Biochemist: A lysine on the target is hydrogen-bonded by both a framework residue and a loop of the antibody's light chain. What surrounds it?

Structural biologist: A mostly helical, polar surface of a bacterial group II intron maturase-specific domain-containing protein. Every structure and outcome here is computed, with predicted interface quality standing in for measured affinity.

Biochemist: The target sequence is: MRDWKLQLKAEKDLTDLSNMFNSKIIGWINFYGKFYKSEMYSTLRHINKALIMWARKKYKRLARHKKRAEYFLGRIAKQNPKLFKHWELGIKPTAE

The starting heavy and light variable domains are: VH: QVQLVQSGAEVKKPGESVKVSCKASGYTFTYFNIHWVRQAPGQGLEWMGWIFTGSGRKQYNEKFKGRVTITADKSTSTAYMELSSLRSEDTAVYYCARGSYTIDYWGQGTTVTVSS VL: DIQMTQSPSSLSASVGDRVTITCKASQNISSDLAWYQQKPGKAPKLLISSASSLQSGVPSRFSGSGSGTDFTLTISSLQPEDFATYFCQQDKSLPLTFGQGTKVEIK

Computed backbone of the complex, before any changes:
Amino acid sequence: MRDWKLQLKAEKDLTDLSNMFNSKIIGWINFYGKFYKSEMYSTLRHINKALIMWARKKYKRLARHKKRAEYFLGRIAKQNPKLFKHWELGIKPTAE
Amino acid sequence: QVQLVQSGAEVKKPGESVKVSCKASGYTFTYFNIHWVRQAPGQGLEWMGWIFTGSGRKQYNEKFKGRVTITADKSTSTAYMELSSLRSEDTAVYYCARGSYTIDYWGQGTTVTVSS
Amino acid sequence: DIQMTQSPSSLSASVGDRVTITCKASQNISSDLAWYQQKPGKAPKLLISSASSLQSGVPSRFSGSGSGTDFTLTISSLQPEDFATYFCQQDKSLPLTFGQGTKVEIK
């Protein structure tokens, strides 16, 4: 999780981030999903929190609006769940 | 219904340029990449590049970098691909397609014929 | 660039047959592999993403398997509407690259 914050730079877009992280996300799903589902869900939800912080850094209109940043990502995840592996599992930011 | 509707067929001479349009509807245009992929007659598929329409960031296949320009207009939900300095080997069907790394919807294709 | 090699280039099969198409990547692509179906004169259609995830609306007779470098598309019981060319595509890294295609003909 710390390494994610170092890599979640505001110049990246969502496609860059999906490319950087999806192999790790699928690795965690495969490792934990059989026997450790609660740990898996906790980790995957934390990824969404990191993406929300990234959105707040990237977009001035979201910087002071954590819930608006979550809804921004949630709307994208609703239409484009293939963007991140954990979004396909239904572990998505909340859409408005 | 997700739709990608492309401009009509083009006949060009060597050295000219072509610009193909791709009008998206049925989804939020800024949430996806638009890819451009071509298919020469009897050949496989060749990825030319993409634009993430939400940011305007582009990536090109190095094979076409310098000849291809990909753009998008958010106000009309339309993506464009322009290929310059056309050669006979550029004769192909050109597809726009929606997705992220995975392509999930394709336009109908635009036939571009380059002949003397 | 990651090269994708399909086999066979073409095949003929009867309705009801089990058909298997393979795709090999020149380097490890994990499970970042999609399969497309293309009918003559039409755009490709996504069948399978992430090596094995069936796209919504695609018949359950289609399945995908594999990881790393070796991948397989299987049609468990070939139907007349499955006459088409099938392409694999790696979506691990840019440039995105496709296999050369496998033409499936119904006898």

Numbering runs sequentially along each chain, so the lysine is target K82. What does the first step, heavy F32->Y, S55->N and Y101->L, do to this parent sequence?

Structural biologist: Heavy F32 rests against target Q79 and N80, heavy S55 hydrogen-bonds to target D13, and heavy Y101 lies on target T15 and N19, hydrogen-bonding to the latter. Predicted affinity falls sharply. No reliable complex emerges, and with all three heavy loops altered, the cause is unclear.

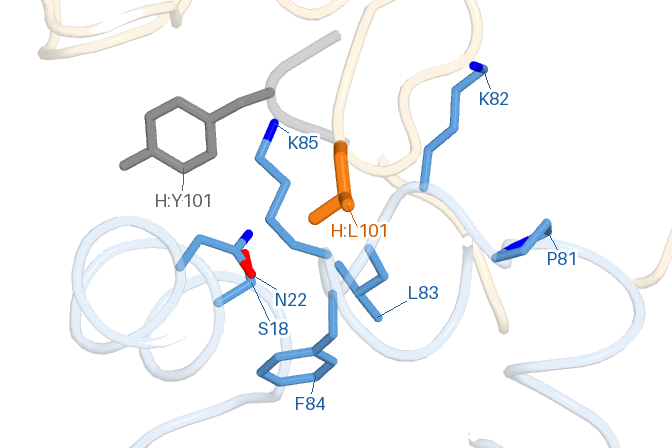
Heavy Y101->L near target S18, K82 and L83, with the old side chain gray, the new one orange and the target blue. The close-ups each come from a single predicted structure, whose polar contacts are dashed; the text goes by what most predictions agree on, which may be fewer bonds.

Biochemist: What about heavy S100->Q with light S50->K?

Structural biologist: Heavy S100, in CDR-H3, grazes target N80, K82 and L83; light S50 hydrogen-bonds to target K85. The variant ranks far worse, with no dependable pose. Glutamine may crowd the site, or the new lysine may repel target K85.

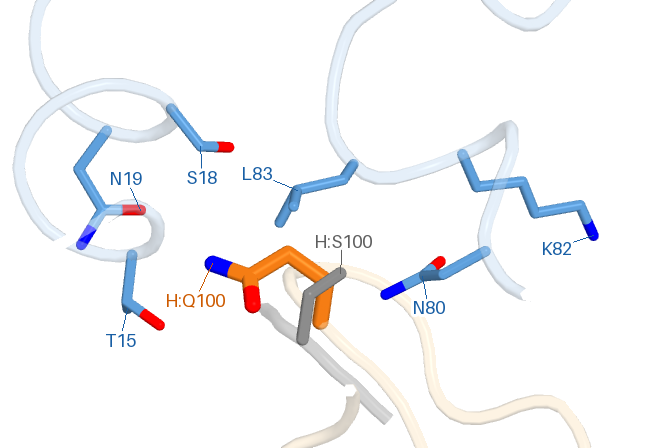
Heavy S100->Q near target N80, K82 and L83.

Biochemist: And heavy F32->M with S100->K?

Structural biologist: These replace the ring on target Q79 and N80 and the serine beside target K82. Predicted affinity is much lower, and the placement is uncertain. Losing a rigid ring could hurt, as could adding a long cation near that lysine.

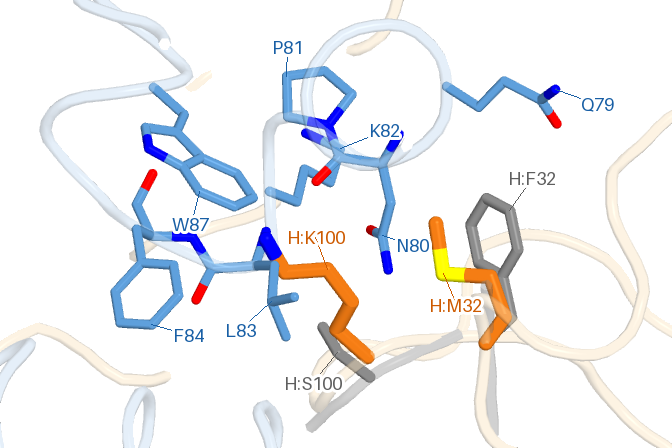
Heavy F32->M and S100->K near target Q79, N80, K82 and L83.

Biochemist: How do heavy Y27->H, heavy Y101->S and light K92->D fare?

Structural biologist: Heavy Y27 only brushes target Q79, as light K92 does target N19 and S23, while heavy Y101 covers target T15 and N19. This is a much poorer predicted binder, lacking a credible pose. Serine may be too small to cover target N19, though the other mutations could contribute.

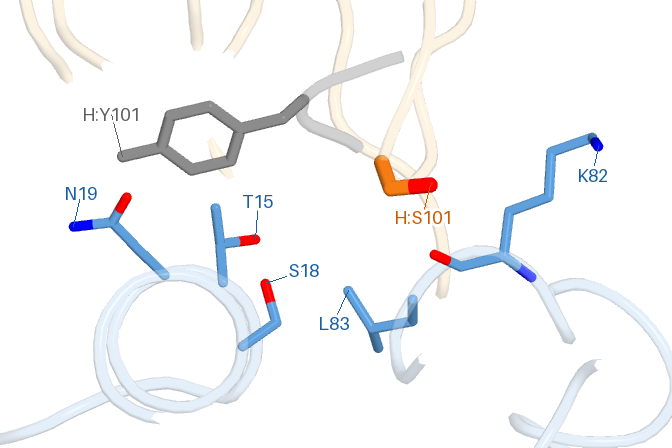
Heavy Y101->S near target T15, S18 and N19.

Biochemist: Suppose heavy S100->A accompanies Y101->L.

Structural biologist: That removes the serine hydroxyl near target L83 and the tyrosine bonded to target N19. Predicted affinity is about unchanged, so the parent sequence stays. Alanine nestles against target K82 and L83, leucine just reaches target N19, and heavy F52 gains contact with target L14 and T15. The added packing may offset what the tyrosine supplied.

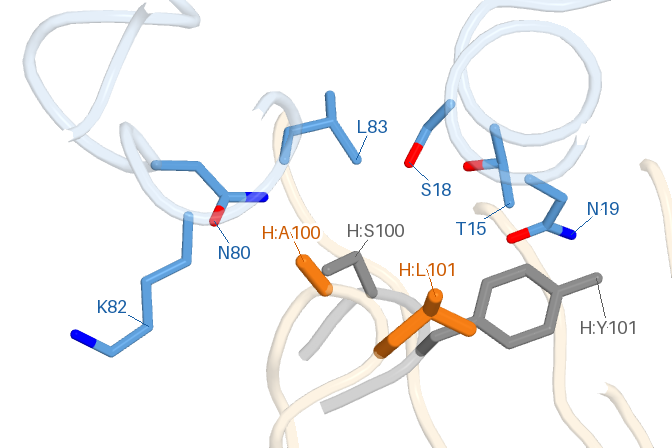
Heavy S100->A and Y101->L near target N19, K82 and L83.

Biochemist: What if heavy Y101->L comes with F32->H instead?

Structural biologist: The original rings sit on target T15 and N19, and on target Q79 and N80, respectively. The pair ranks far worse and yields no trustworthy complex. Since leucine is tolerated alongside alanine, I suspect the smaller, more polar histidine packs poorly.

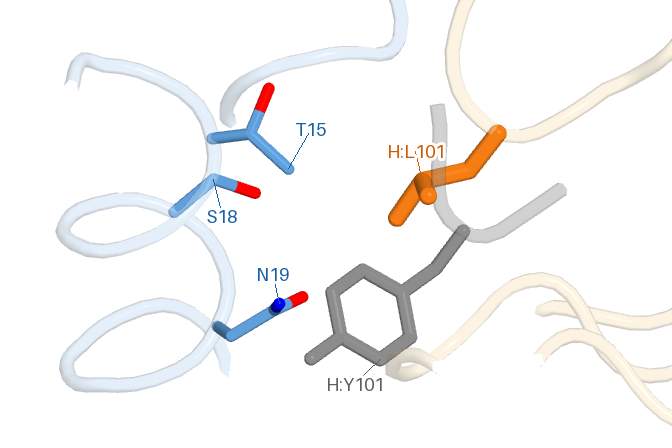
Heavy Y101->L near target T15, S18 and N19.

Biochemist: And heavy S100->A with Y101->F?

Structural biologist: Both lose a hydroxyl, one near target L83, the other bonded to target N19. The ranking holds roughly level, and neither mutation is kept. Alanine contacts target L83, phenylalanine lies on target N19, and heavy F52 reaches target T15, while light S50 loses its bond to target K85. The tyrosine's hydrogen bond looks dispensable.

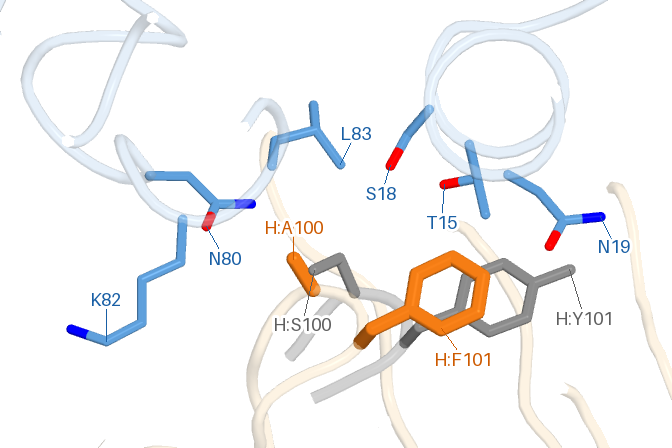
Heavy S100->A and Y101->F near target N19 and L83.

Biochemist: Take heavy Y31->K, S100->G and Y101->L.

Structural biologist: Heavy Y31, in CDR-H1, spreads over target R75, I76 and Q79, its backbone hydrogen-bonding to target N80. The CDR-H3 pair faces target L83 and N19. Predicted affinity drops steeply, leaving the pose unresolved. Lysine may be repelled by target R75, and glycine may loosen the loop.

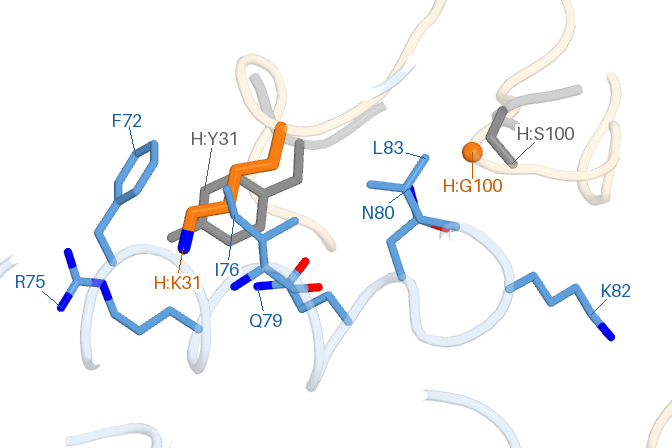
Heavy Y31->K and S100->G near target R75, I76, Q79 and L83.

Biochemist: What follows from heavy W50->Y, heavy R57->E and light K92->A?

Structural biologist: In CDR-H2, W50 presses on target T15, and R57 forms salt bridges with target D13 and D16. Light K92 skims target N19 and S23. The result is a far poorer predicted binder with no convincing placement. Putting glutamate opposite those aspartates is the likeliest cause, though it is not isolated.

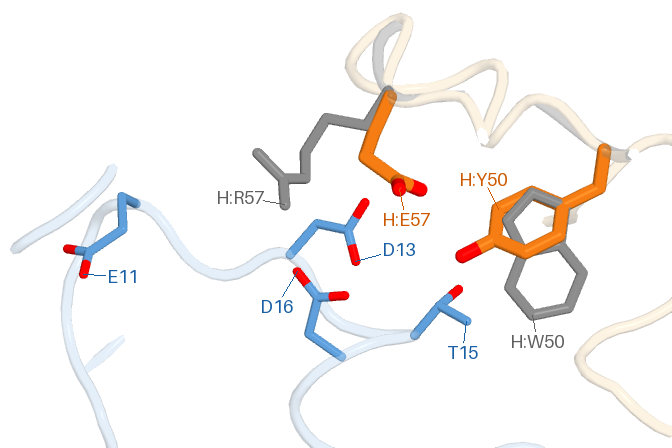
Heavy W50->Y and R57->E near target D13, T15 and D16.

Biochemist: How about heavy Y31->F, heavy Y101->F and light S49->N?

Structural biologist: Heavy Y31 covers target R75, I76 and Q79, heavy Y101 covers target T15 and N19, and light S49, in the framework, hydrogen-bonds to target K82. Predicted affinity rises, and this becomes the parent sequence. Heavy F31 keeps the old contacts, heavy F101 lies on target N19, and heavy F52 adds target L14. Light N49 now leans on target K82 and hydrogen-bonds to target E88. Its longer reach may help, but the mutations share the credit.

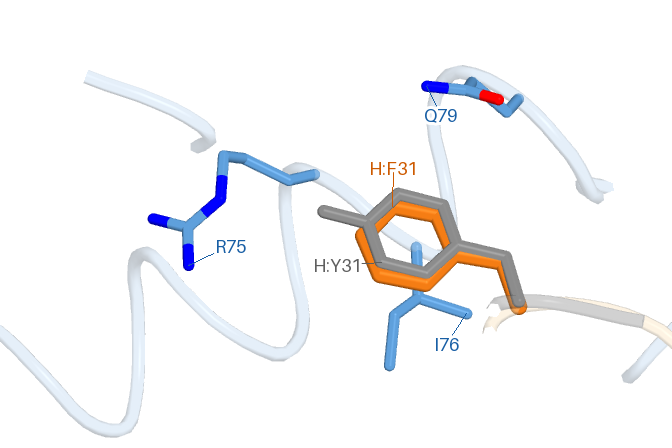
Heavy Y31->F near target R75, I76 and Q79.

Biochemist: From there, what do heavy F52->I and F101->M do?

Structural biologist: Heavy F52 sits against target D13 and L14, and heavy F101 against target N19. Predicted affinity is higher, so both mutations enter the parent sequence. Isoleucine packs against target T15 instead, and methionine stays on target N19. Heavy S55 and R57 stop packing against target D13 but keep their polar bonds. Branched isoleucine may suit the threonine's methyl, or flexible methionine may settle better; their effects cannot be separated.

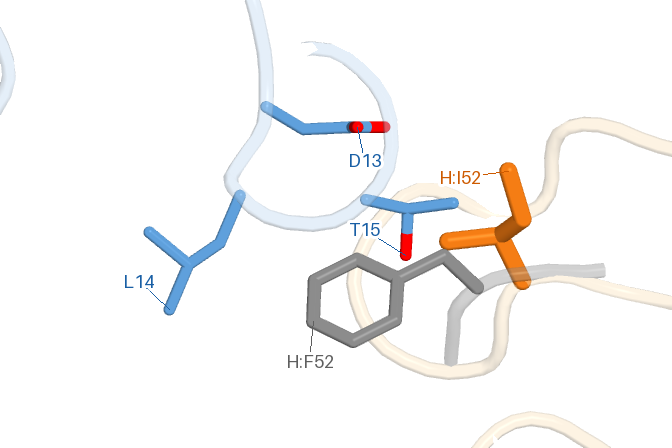
Heavy F52->I near target D13, L14 and T15.

Biochemist: What of heavy T28->S with S100->M?

Structural biologist: Heavy T28 hydrogen-bonds to target Q79 through backbone and side chain, and heavy S100 now rests on target L83. The variant ranks much worse, without a reliable pose. Serine retains threonine's hydroxyl, so I lean toward methionine being too bulky.

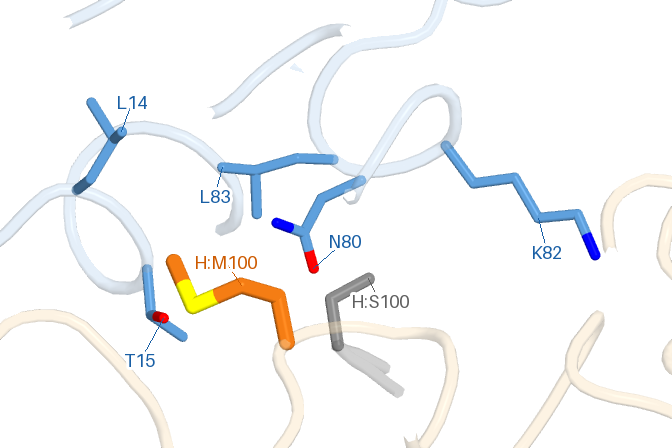
Heavy S100->M near target N80, K82 and L83.

Biochemist: And heavy T28->Q with S100->N?

Structural biologist: The same contacts, target Q79 and L83, are involved. Predicted affinity is far lower, and no clear binding mode appears. Glutamine could overshoot its partner, and even asparagine may be too large beside the leucine.

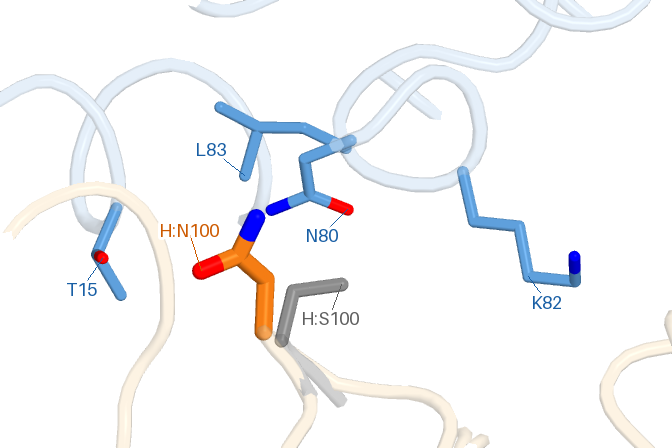
Heavy S100->N near target N80, K82 and L83.

Biochemist: Consider heavy F31->T, heavy I52->L and light S50->E.

Structural biologist: Heavy F31 spans target R75, I76 and Q79, heavy I52 meets target T15, and light S50 bonds to target K85. Predicted affinity falls a long way, with the pose in doubt. Glutamate might seem suited to that lysine, but threonine offers much less surface than a ring, which could outweigh any attraction.

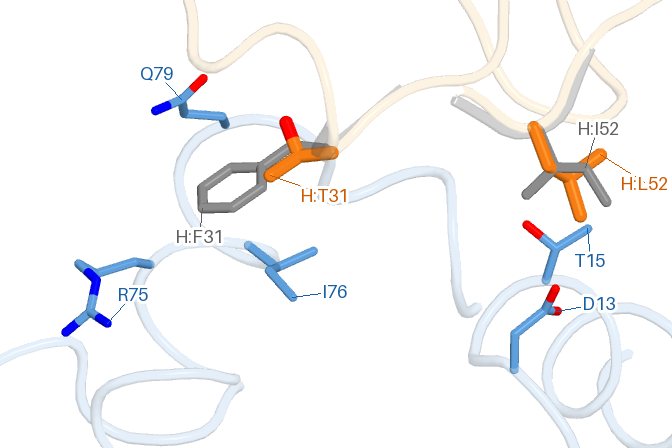
Heavy F31->T and I52->L near target T15, R75, I76 and Q79.

Biochemist: What happens with heavy Y27->W, T28->V and S55->Y?

Structural biologist: Heavy Y27 grazes target Q79, heavy T28 hydrogen-bonds to it, and heavy S55 bonds to target D13. These give a much poorer predicted binder that cannot be placed reliably. Valine lacks the bonding hydroxyl, and either larger ring might clash.

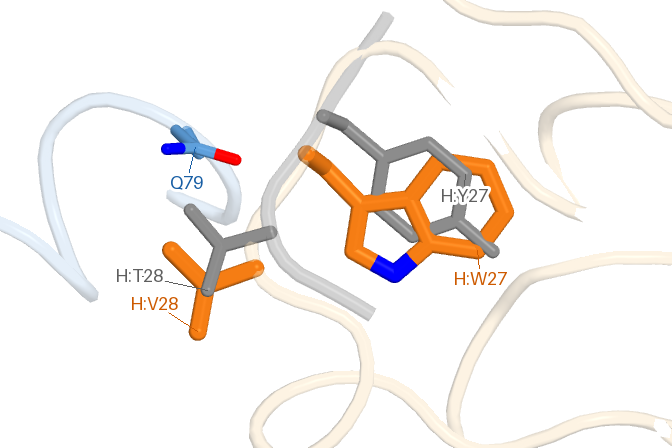
Heavy Y27->W and T28->V near target Q79.

Biochemist: And heavy N33->S, R57->Q and T102->R?

Structural biologist: Heavy N33 hydrogen-bonds to target T15, heavy R57 pairs with target D13 and D16, and heavy T102 lies against target K82. The combination ranks far worse and gives no dependable structure. Glutamine cannot make salt bridges, and arginine brings like charge toward the lysine; either could matter.

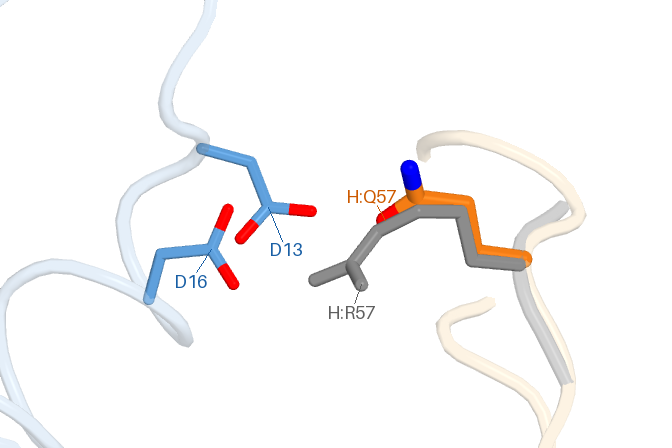
Heavy R57->Q near target D13 and D16.

Biochemist: Which design is best overall?

Structural biologist: The one carrying heavy Y31->F, F52->I and Y101->M with light S49->N. It is a better predicted binder than the start, although its modelled interface is only moderately confident.

Its sequence is: VH: QVQLVQSGAEVKKPGESVKVSCKASGYTFTFFNIHWVRQAPGQGLEWMGWIITGSGRKQYNEKFKGRVTITADKSTSTAYMELSSLRSEDTAVYYCARGSMTIDYWGQGTTVTVSS VL: DIQMTQSPSSLSASVGDRVTITCKASQNISSDLAWYQQKPGKAPKLLINSASSLQSGVPSRFSGSGSGTDFTLTISSLQPEDFATYFCQQDKSLPLTFGQGTKVEIK

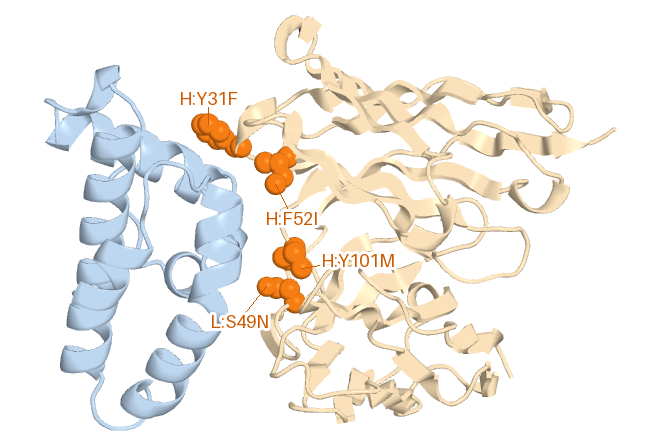
The whole final complex, with the target pale blue, the antibody pale orange and side chains differing from the start as orange spheres.

Biochemist: So what does this target want?

Structural biologist: The predictions favor aromatic rings at heavy 31 and 32 over the target's R75 to N80 stretch, with heavy T28 bonding to target Q79. Target T15 is met by heavy W50, I52 and the amide of N33. Target D13 and D16 suit a positive charge at heavy 57, with heavy S55 bonding alongside. Heavy 100 appears to need serine or alanine against target L83, while heavy 101 accepts sizeable hydrophobic side chains at target N19. Around target K82, K85 and E88, the models favor heavy T102 and the polar light residues D32, N49, S50 and Q55.

Because mutations come in groups, the cautions are inferences: avoid enlarging heavy 100, replacing the phenylalanines at heavy 31 and 32, removing the heavy 57 charge, or placing cations beside the target's lysines and arginine.